# Designing a minibinder against an HD/PDEase domain-containing protein from Ignavibacterium

Target sequence: MNQKLIKKSESYVKNILSERCPNNYRYHNYYHVQKVVEAAITISESEKVTDEEKEIIILACLFHDIGYIDICEGHEIKSCVYARNFLSKENYPEKRIQQIESCILATKIPQQPKNKLEMIVCDADLHHLGSDDFLEVGNNLRYEIEYSNKIHFTDEGWLEKTISFNKSHSYFTDYAKRIFGVKKNLNITELEKMLDSERQKFK

Starting binder sequence: MDPEKLEELIELTREMEENPENAEDYLEEIGELAEELGIDFERTYSYAKVVFGRSGDELENARSIAAYLRAAYEMIFEEQ

Here is the predicted structure of the unmutated complex.
Amino acid sequence: MNQKLIKKSESYVKNILSERCPNNYRYHNYYHVQKVVEAAITISESEKVTDEEKEIIILACLFHDIGYIDICEGHEIKSCVYARNFLSKENYPEKRIQQIESCILATKIPQQPKNKLEMIVCDADLHHLGSDDFLEVGNNLRYEIEYSNKIHFTDEGWLEKTISFNKSHSYFTDYAKRIFGVKKNLNITELEKMLDSERQKFK
Amino acid sequence: MDPEKLEELIELTREMEENPENAEDYLEEIGELAEELGIDFERTYSYAKVVFGRSGDELENARSIAAYLRAAYEMIFEEQ
């Protein structure tokens, strides 16, 4: 596994996001990228991928959100351009760059991964749905959406939207289904209790 | 590289995305201008077709190809 390239890529992505991330995005920032990479490493080890495959997964996760510096809608295509531009200058093999771009594109909602690498990257991208910090991450995303799009959700509306999204999503890898999936179901149950409580306030 | 022509190239990709039914005409203009600027249009376009050109929705394919080309040319603009 090319650790020098991975460190160089981490530094590049961190610098770009810290310098150019608009309005101090609370969700789409380098902290989020780090958490996705950590999840991807954990899933990759459980799924017993090769070192080459793990390198592709890590690089895809590092670059997957960099396009948010320029545009919210369609950021995955922009992320692919950033990844290709950087990795080509590092003389990374063309076939591996294509695999990285395929993984980045697979993260577009709704996620429809076509192979194991894409499944791992997709599950890593949405690992927070099955995490203990789910509600905190959700609050950060809500703030970012409301600020960026100049809209306001009611608490009921946000809960309904969040529940709908979580129920429409399923993890792809065996690891994510087993580990993240259990907590995700508990998180959905907690959201449903919060929604019921919110609706009772107006009766 | 001529920044006005590069901006024109980027604008053509935006117009293609907004008018995907006319994609073939836009791609001809984009290709001519890109080659004039020394940009390898054929390689970039061939790759974009492989990634985006396989769905049964020709208009959505054209939109995605246009978006990819625009992102690539915007990167060149930002780096000069």

All structures and outcomes here were computed, with each design judged on its predicted interface and none measured in an assay.

## Design 1: Met75Lys

Met75Lys, in helix 4 of the starting binder, gave a large predicted loss. The methionine had rested against target Val81, Tyr82 and Asn85, and with lysine the binder could no longer be placed reliably on the target. The two side chains are similar in length, but lysine ends in a charge that is costly to shield from water, which probably suited this largely nonpolar patch poorly. Met75 stayed.

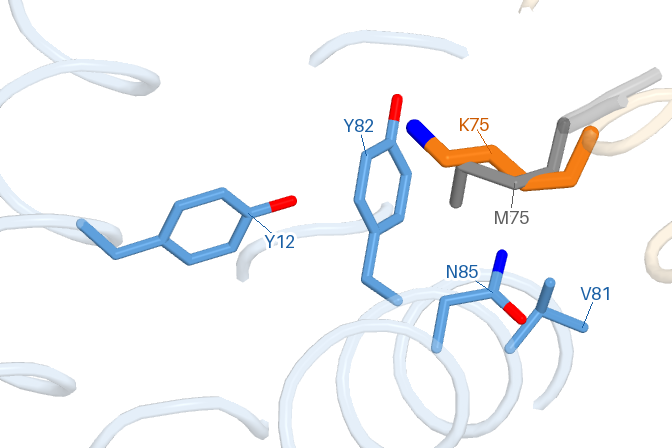
Met75Lys near target Tyr12, Val81, Tyr82 and Asn85, with the old side chain in gray, the new one in orange and target residues in blue. Throughout, dashed lines are the polar contacts of just the one model drawn; the text goes by what most predictions agree on, which may be fewer bonds.

## Design 2: Glu79Tyr

Glu79Tyr came out behind the starting design in the prediction. One helical turn beyond Met75, the binder's glutamate had formed a hydrogen bond to target Asn85 and a salt bridge with target Lys89. The variant's binding pose was uncertain, so its contacts could not be read. Tyrosine can form hydrogen bonds but has no negative charge to offer a lysine, a plausible reason for the loss.

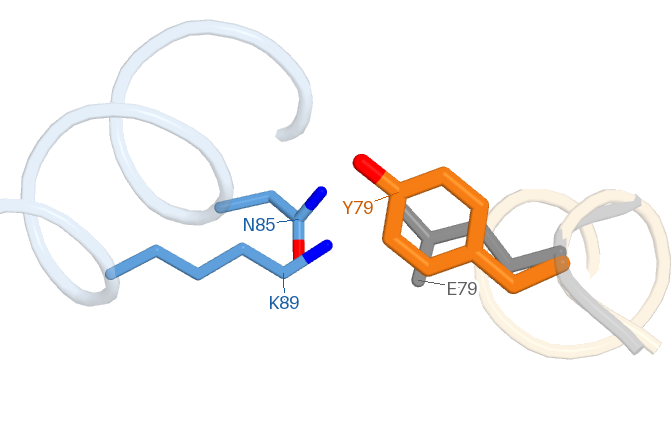
Glu79Tyr near target Asn85 and Lys89, with the variant laid onto the earlier design's pose.

## Design 3: Glu79Ile

Glu79Ile was computed to be unfavorable relative to the starting design. An isoleucine side chain could replace neither the hydrogen bond to target Asn85 nor the salt bridge with target Lys89, and again no dependable pose emerged. This polar spot appeared to have little use for a hydrocarbon side chain, and the glutamate was kept.

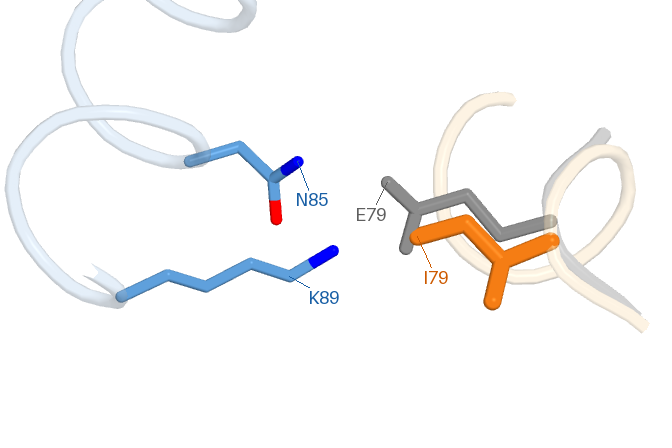
Glu79Ile beside target Asn85 and Lys89.

## Design 4: Ala72Asn

Ala72Asn left the prediction essentially unchanged. The alanine, in binder helix 4, had only grazed target Val81, whereas the longer asparagine settled against it. A polar amide gains little from a valine's methyl groups, which may be why the closer contact brought no benefit. The starting sequence remained the best design so far.

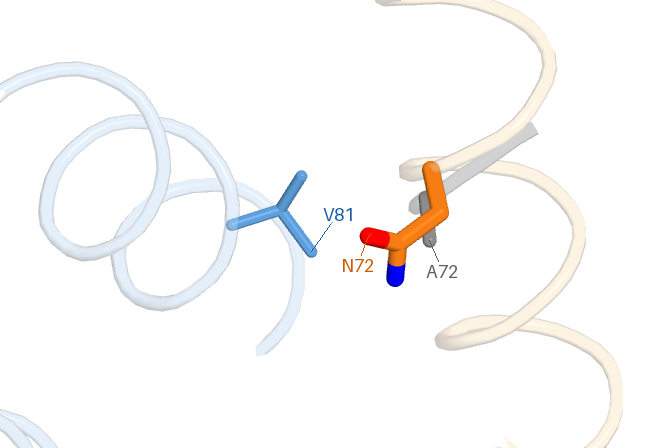
Ala72Asn next to target Val81.

## Design 5: Ala71Phe

Ala71Phe produced a predicted gain over the starting design. The alanine in binder helix 4 had contacted target Lys78 and Val81. Phenylalanine kept those partners and also reached target Ile77 and the target's own Ile71, which lies in a loop. The ring probably covered hydrophobic surface that a methyl group had left exposed. This became the best design so far.

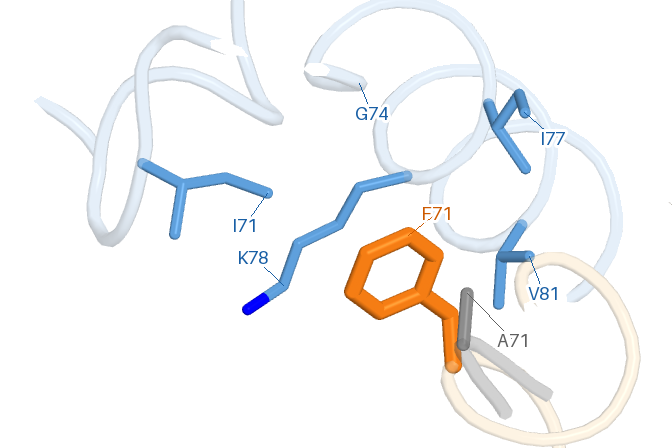
Ala71Phe among target Ile71, Gly74, Ile77, Lys78 and Val81.

## Design 6: Glu79Asp

Made on the Phe71 design, Glu79Asp led to a predicted loss. Aspartate preserved the salt bridge with target Lys89 but gave up the hydrogen bond to target Asn85. Charge alone was therefore not enough. Glutamate's extra methylene may provide useful reach, and glutamate is also generally better suited to a helix. Glu79 was retained.

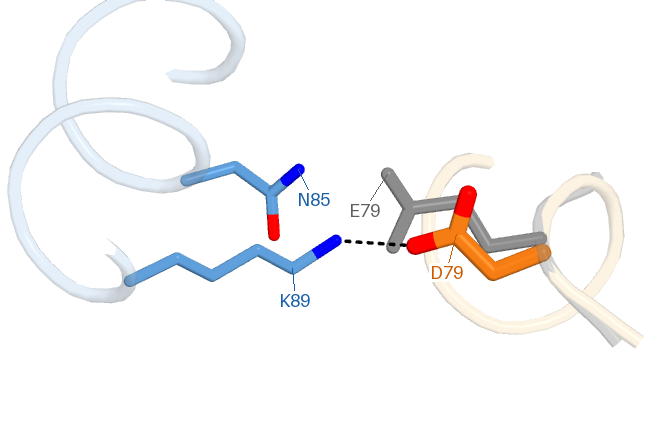
Glu79Asp with target Asn85 and Lys89.

## Design 7: Tyr68Trp

Tyr68Trp fell behind the best design so far in the prediction. The tyrosine, in binder helix 4, had lain against target Ile77 and Val81 while hydrogen bonding to target Arg84. Tryptophan still touched these residues, but the hydrogen bond was gone. The site seemed to favor a ring tipped with a hydroxyl over a larger aromatic surface, and Tyr68 stayed.

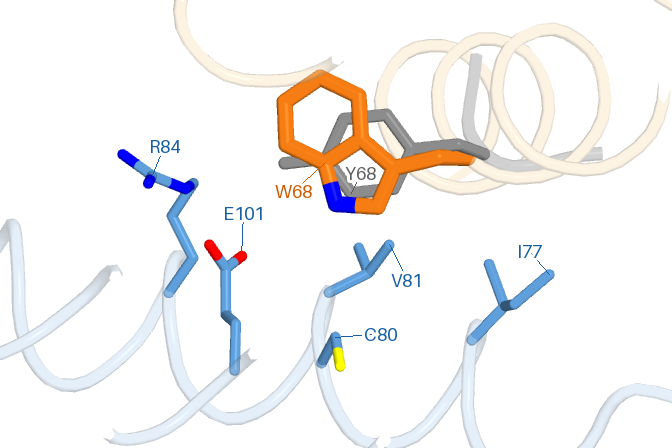
Tyr68Trp amid target Ile77, Cys80, Val81, Arg84 and Glu101.

## Design 8: Phe71Leu

Phe71Leu was computed to be strongly unfavorable against the best design so far. The binder's phenylalanine had spanned target Ile71, Ile77, Lys78 and Val81, and with leucine the arrangement of the complex became uncertain. Reduced size could not be the whole explanation, because the still smaller alanine had supported a defined pose. Leucine's branched shape may have fitted poorly where a flat ring fitted well. The substitution was dropped.

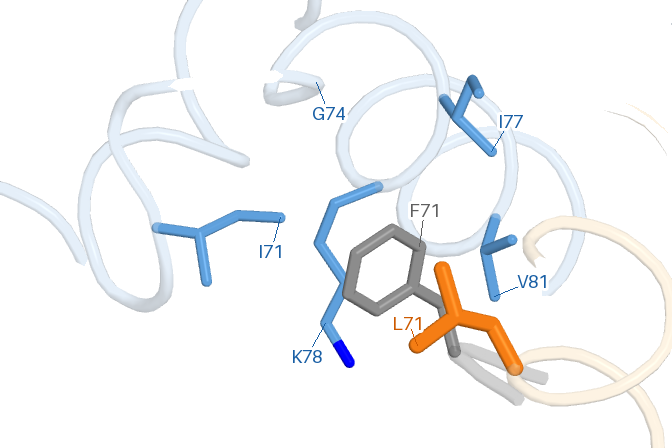
Phe71Leu facing target Ile71, Gly74, Ile77, Lys78 and Val81.

## Design 9: Glu78Leu/Glu79Ser

The pair Glu78Leu/Glu79Ser gave a predicted loss relative to the best design so far. Near the end of binder helix 4, Glu78 had formed a salt bridge with target Arg20, while Glu79 had engaged target Asn85 and Lys89. Neither replacement held a consistent contact with the target. Removing acids that faced basic residues was the likely cost, though the share due to each substitution could not be separated. Both glutamates were kept.

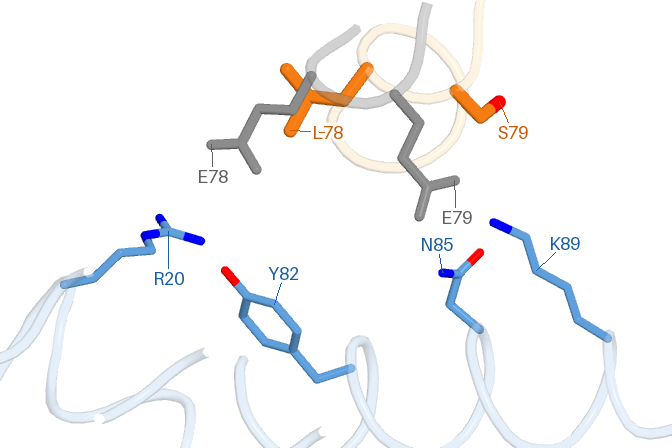
Glu78Leu/Glu79Ser near target Arg20, Tyr82, Asn85 and Lys89.

## Design 10: Phe71Ile

With Phe71Ile, the design came out far behind the best so far in the prediction. The ring's contacts with target Ile71, Ile77, Lys78 and Val81 gave way to a complex too uncertain to interpret. Isoleucine branches close to the backbone and, like leucine, has no flat face. Together the two results suggested that shape mattered here as well as hydrophobicity, and Phe71 remained.

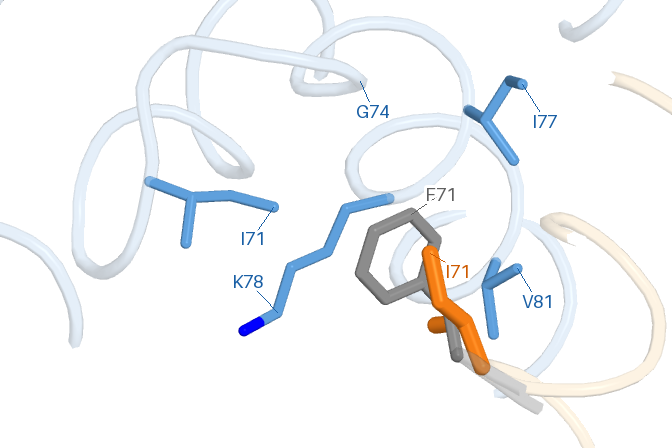
Phe71Ile with target Ile71, Gly74, Ile77, Lys78 and Val81.

## Design 11: Tyr47Pro

Tyr47Pro came out ahead of the best design so far in the prediction. The tyrosine, in binder helix 3, had contacted target Arg84, Gln98 and Glu101, with a hydrogen bond to Glu101. Of these, proline kept only the contact with Arg84. However, binder Val50 now met target Gln98, and binder Val51 met both Gln98 and Glu101. Elsewhere, binder Glu79 lost its hydrogen bond to target Asn85, so that bond was evidently not indispensable.

Proline usually disturbs a helix, but here removing the bulky ring, or altering the backbone, may have let the valines settle closer to the target. Pro47 was carried forward alongside Phe71.

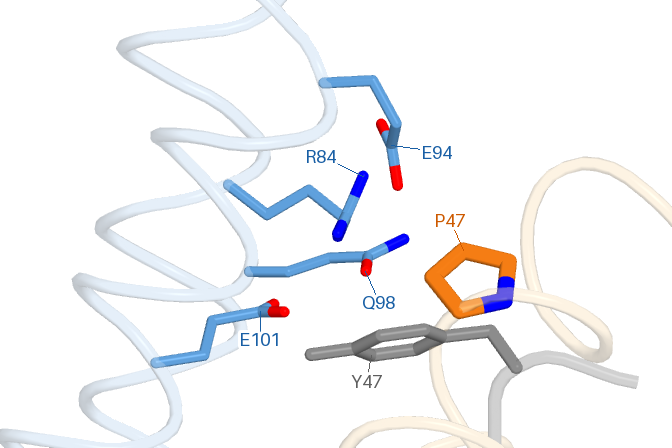
Tyr47Pro near target Arg84, Glu94, Gln98 and Glu101.

## Design 12: Arg43Lys

Arg43Lys brought a predicted gain over the Pro47 design. Neither the arginine nor the lysine at this position in binder helix 3 made lasting contact with the target, and both carry a positive charge. The contacts did not explain the result. Lys43 became part of the best design so far.

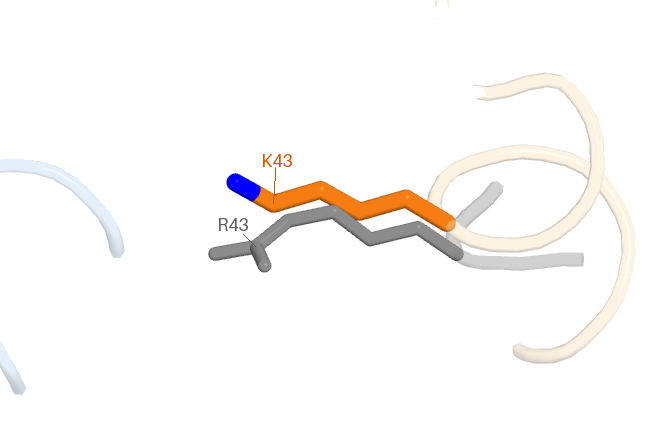
Arg43Lys, with no target residue close enough to be drawn.

## Design 13: Thr44Ile/Ala72Ser

Thr44Ile/Ala72Ser was computed to be favorable compared with the Lys43 design. Binder position 44, in helix 3, did not engage the target before or after, and Ser72 only brushed target Val81, as alanine had. These contacts offered no explanation, and neither substitution was tried alone, so the gain could only be assigned to the pair. Both were carried forward.

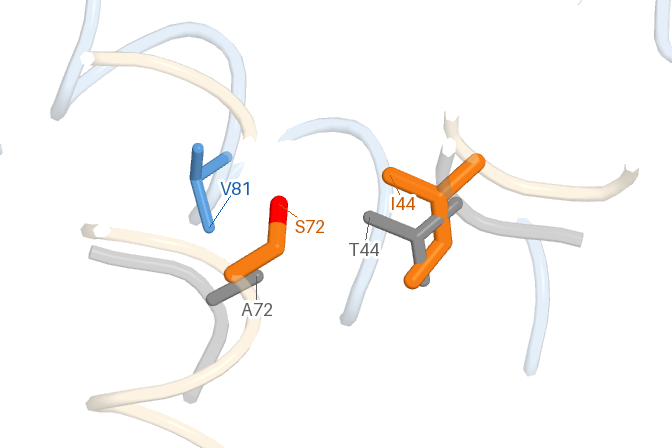
Thr44Ile/Ala72Ser, with target Val81 drawn.

## Design 14: Glu74Ile

Glu74Ile resulted in a predicted loss against the best design so far. The glutamate, in binder helix 4, had been in marginal contact with target Lys78, and isoleucine had no persistent partner on the target. Meanwhile, binder Glu78 regained a salt bridge with target Arg20 but also came close to the like-charged target Asp70. Losing a loose attraction to the lysine, or acquiring that repulsion, could have contributed. Glu74 stayed.

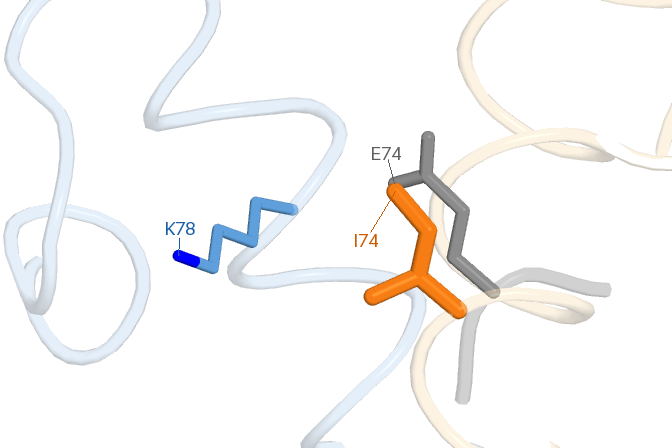
Glu74Ile beside target Lys78.

## Design 15: Glu60Lys/Phe71Ala

The combination Glu60Lys/Phe71Ala came out behind the best design so far in the prediction. In binder helix 4, Glu60 had lightly touched target Lys108, a contact that its positively charged replacement did not keep. Ala71 still met target Lys78 and Val81 but no longer reached target Ile71 or Ile77. Binder Phe52 and Tyr68 also lost contact with target Cys80, while binder Glu74 gained a salt bridge with target Lys78.

The reduced hydrophobic contact was consistent with the earlier advantage of phenylalanine over alanine, although the charge reversal may also have played a part. Neither substitution was kept.

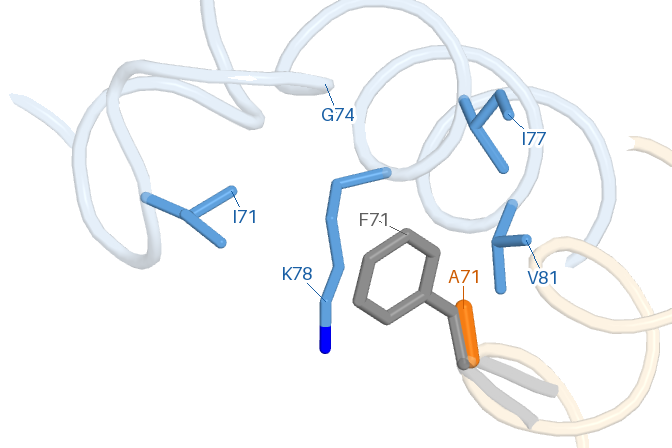
Phe71Ala among target Ile71, Gly74, Ile77, Lys78 and Val81.

## The final design

Design 13 was the best overall and came out far ahead of the start, with a confidently predicted interface. It carried Arg43Lys/Thr44Ile/Tyr47Pro/Ala71Phe/Ala72Ser.

Final binder sequence: MDPEKLEELIELTREMEENPENAEDYLEEIGELAEELGIDFEKIYSPAKVVFGRSGDELENARSIAAYLRFSYEMIFEEQ

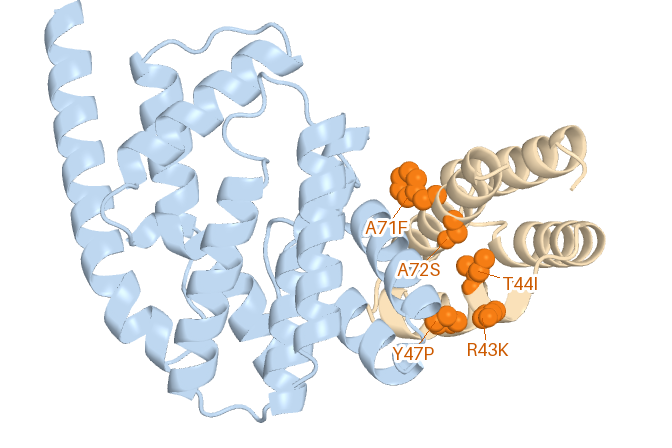
The whole final complex, with the target in pale blue, the binder in pale orange and the side chains that differ from the start as orange spheres.

## What this target wants from a binder

The predictions favor a hydrophobic center built on target Ile77, Cys80 and Val81. Binder position 71 did best with a flat aromatic ring that also reached target Ile71 and Lys78. Position 68 preferred tyrosine to tryptophan, and its hydroxyl ended up hydrogen bonded to target Arg84 and Glu101. Position 75 favored uncharged methionine against target Val81, Tyr82 and Asn85. Binder Phe52, against target Ile77, Cys80 and Leu105, and Ala67, against Ile77, completed this center but were never varied.

Around that center, the predictions favor glutamate at binder position 79, paired with target Lys89, and support keeping the acids at 74 and 78. In helix 3, they favor compact proline over tyrosine at 47, beside target Arg84 and Gln98, with binder Val51 meeting target Gln98 and Glu101. Lys43 and the Ile44/Ser72 pair were also favored, for reasons the contacts did not reveal. Binder Arg54 remained near the like-charged target Lys114, a possible weakness that went untested.

The predictions argue most strongly against lysine at binder position 75 and leucine or isoleucine at 71. They also discourage shortening or neutralizing Glu79 and giving up the hydroxyl of Tyr68.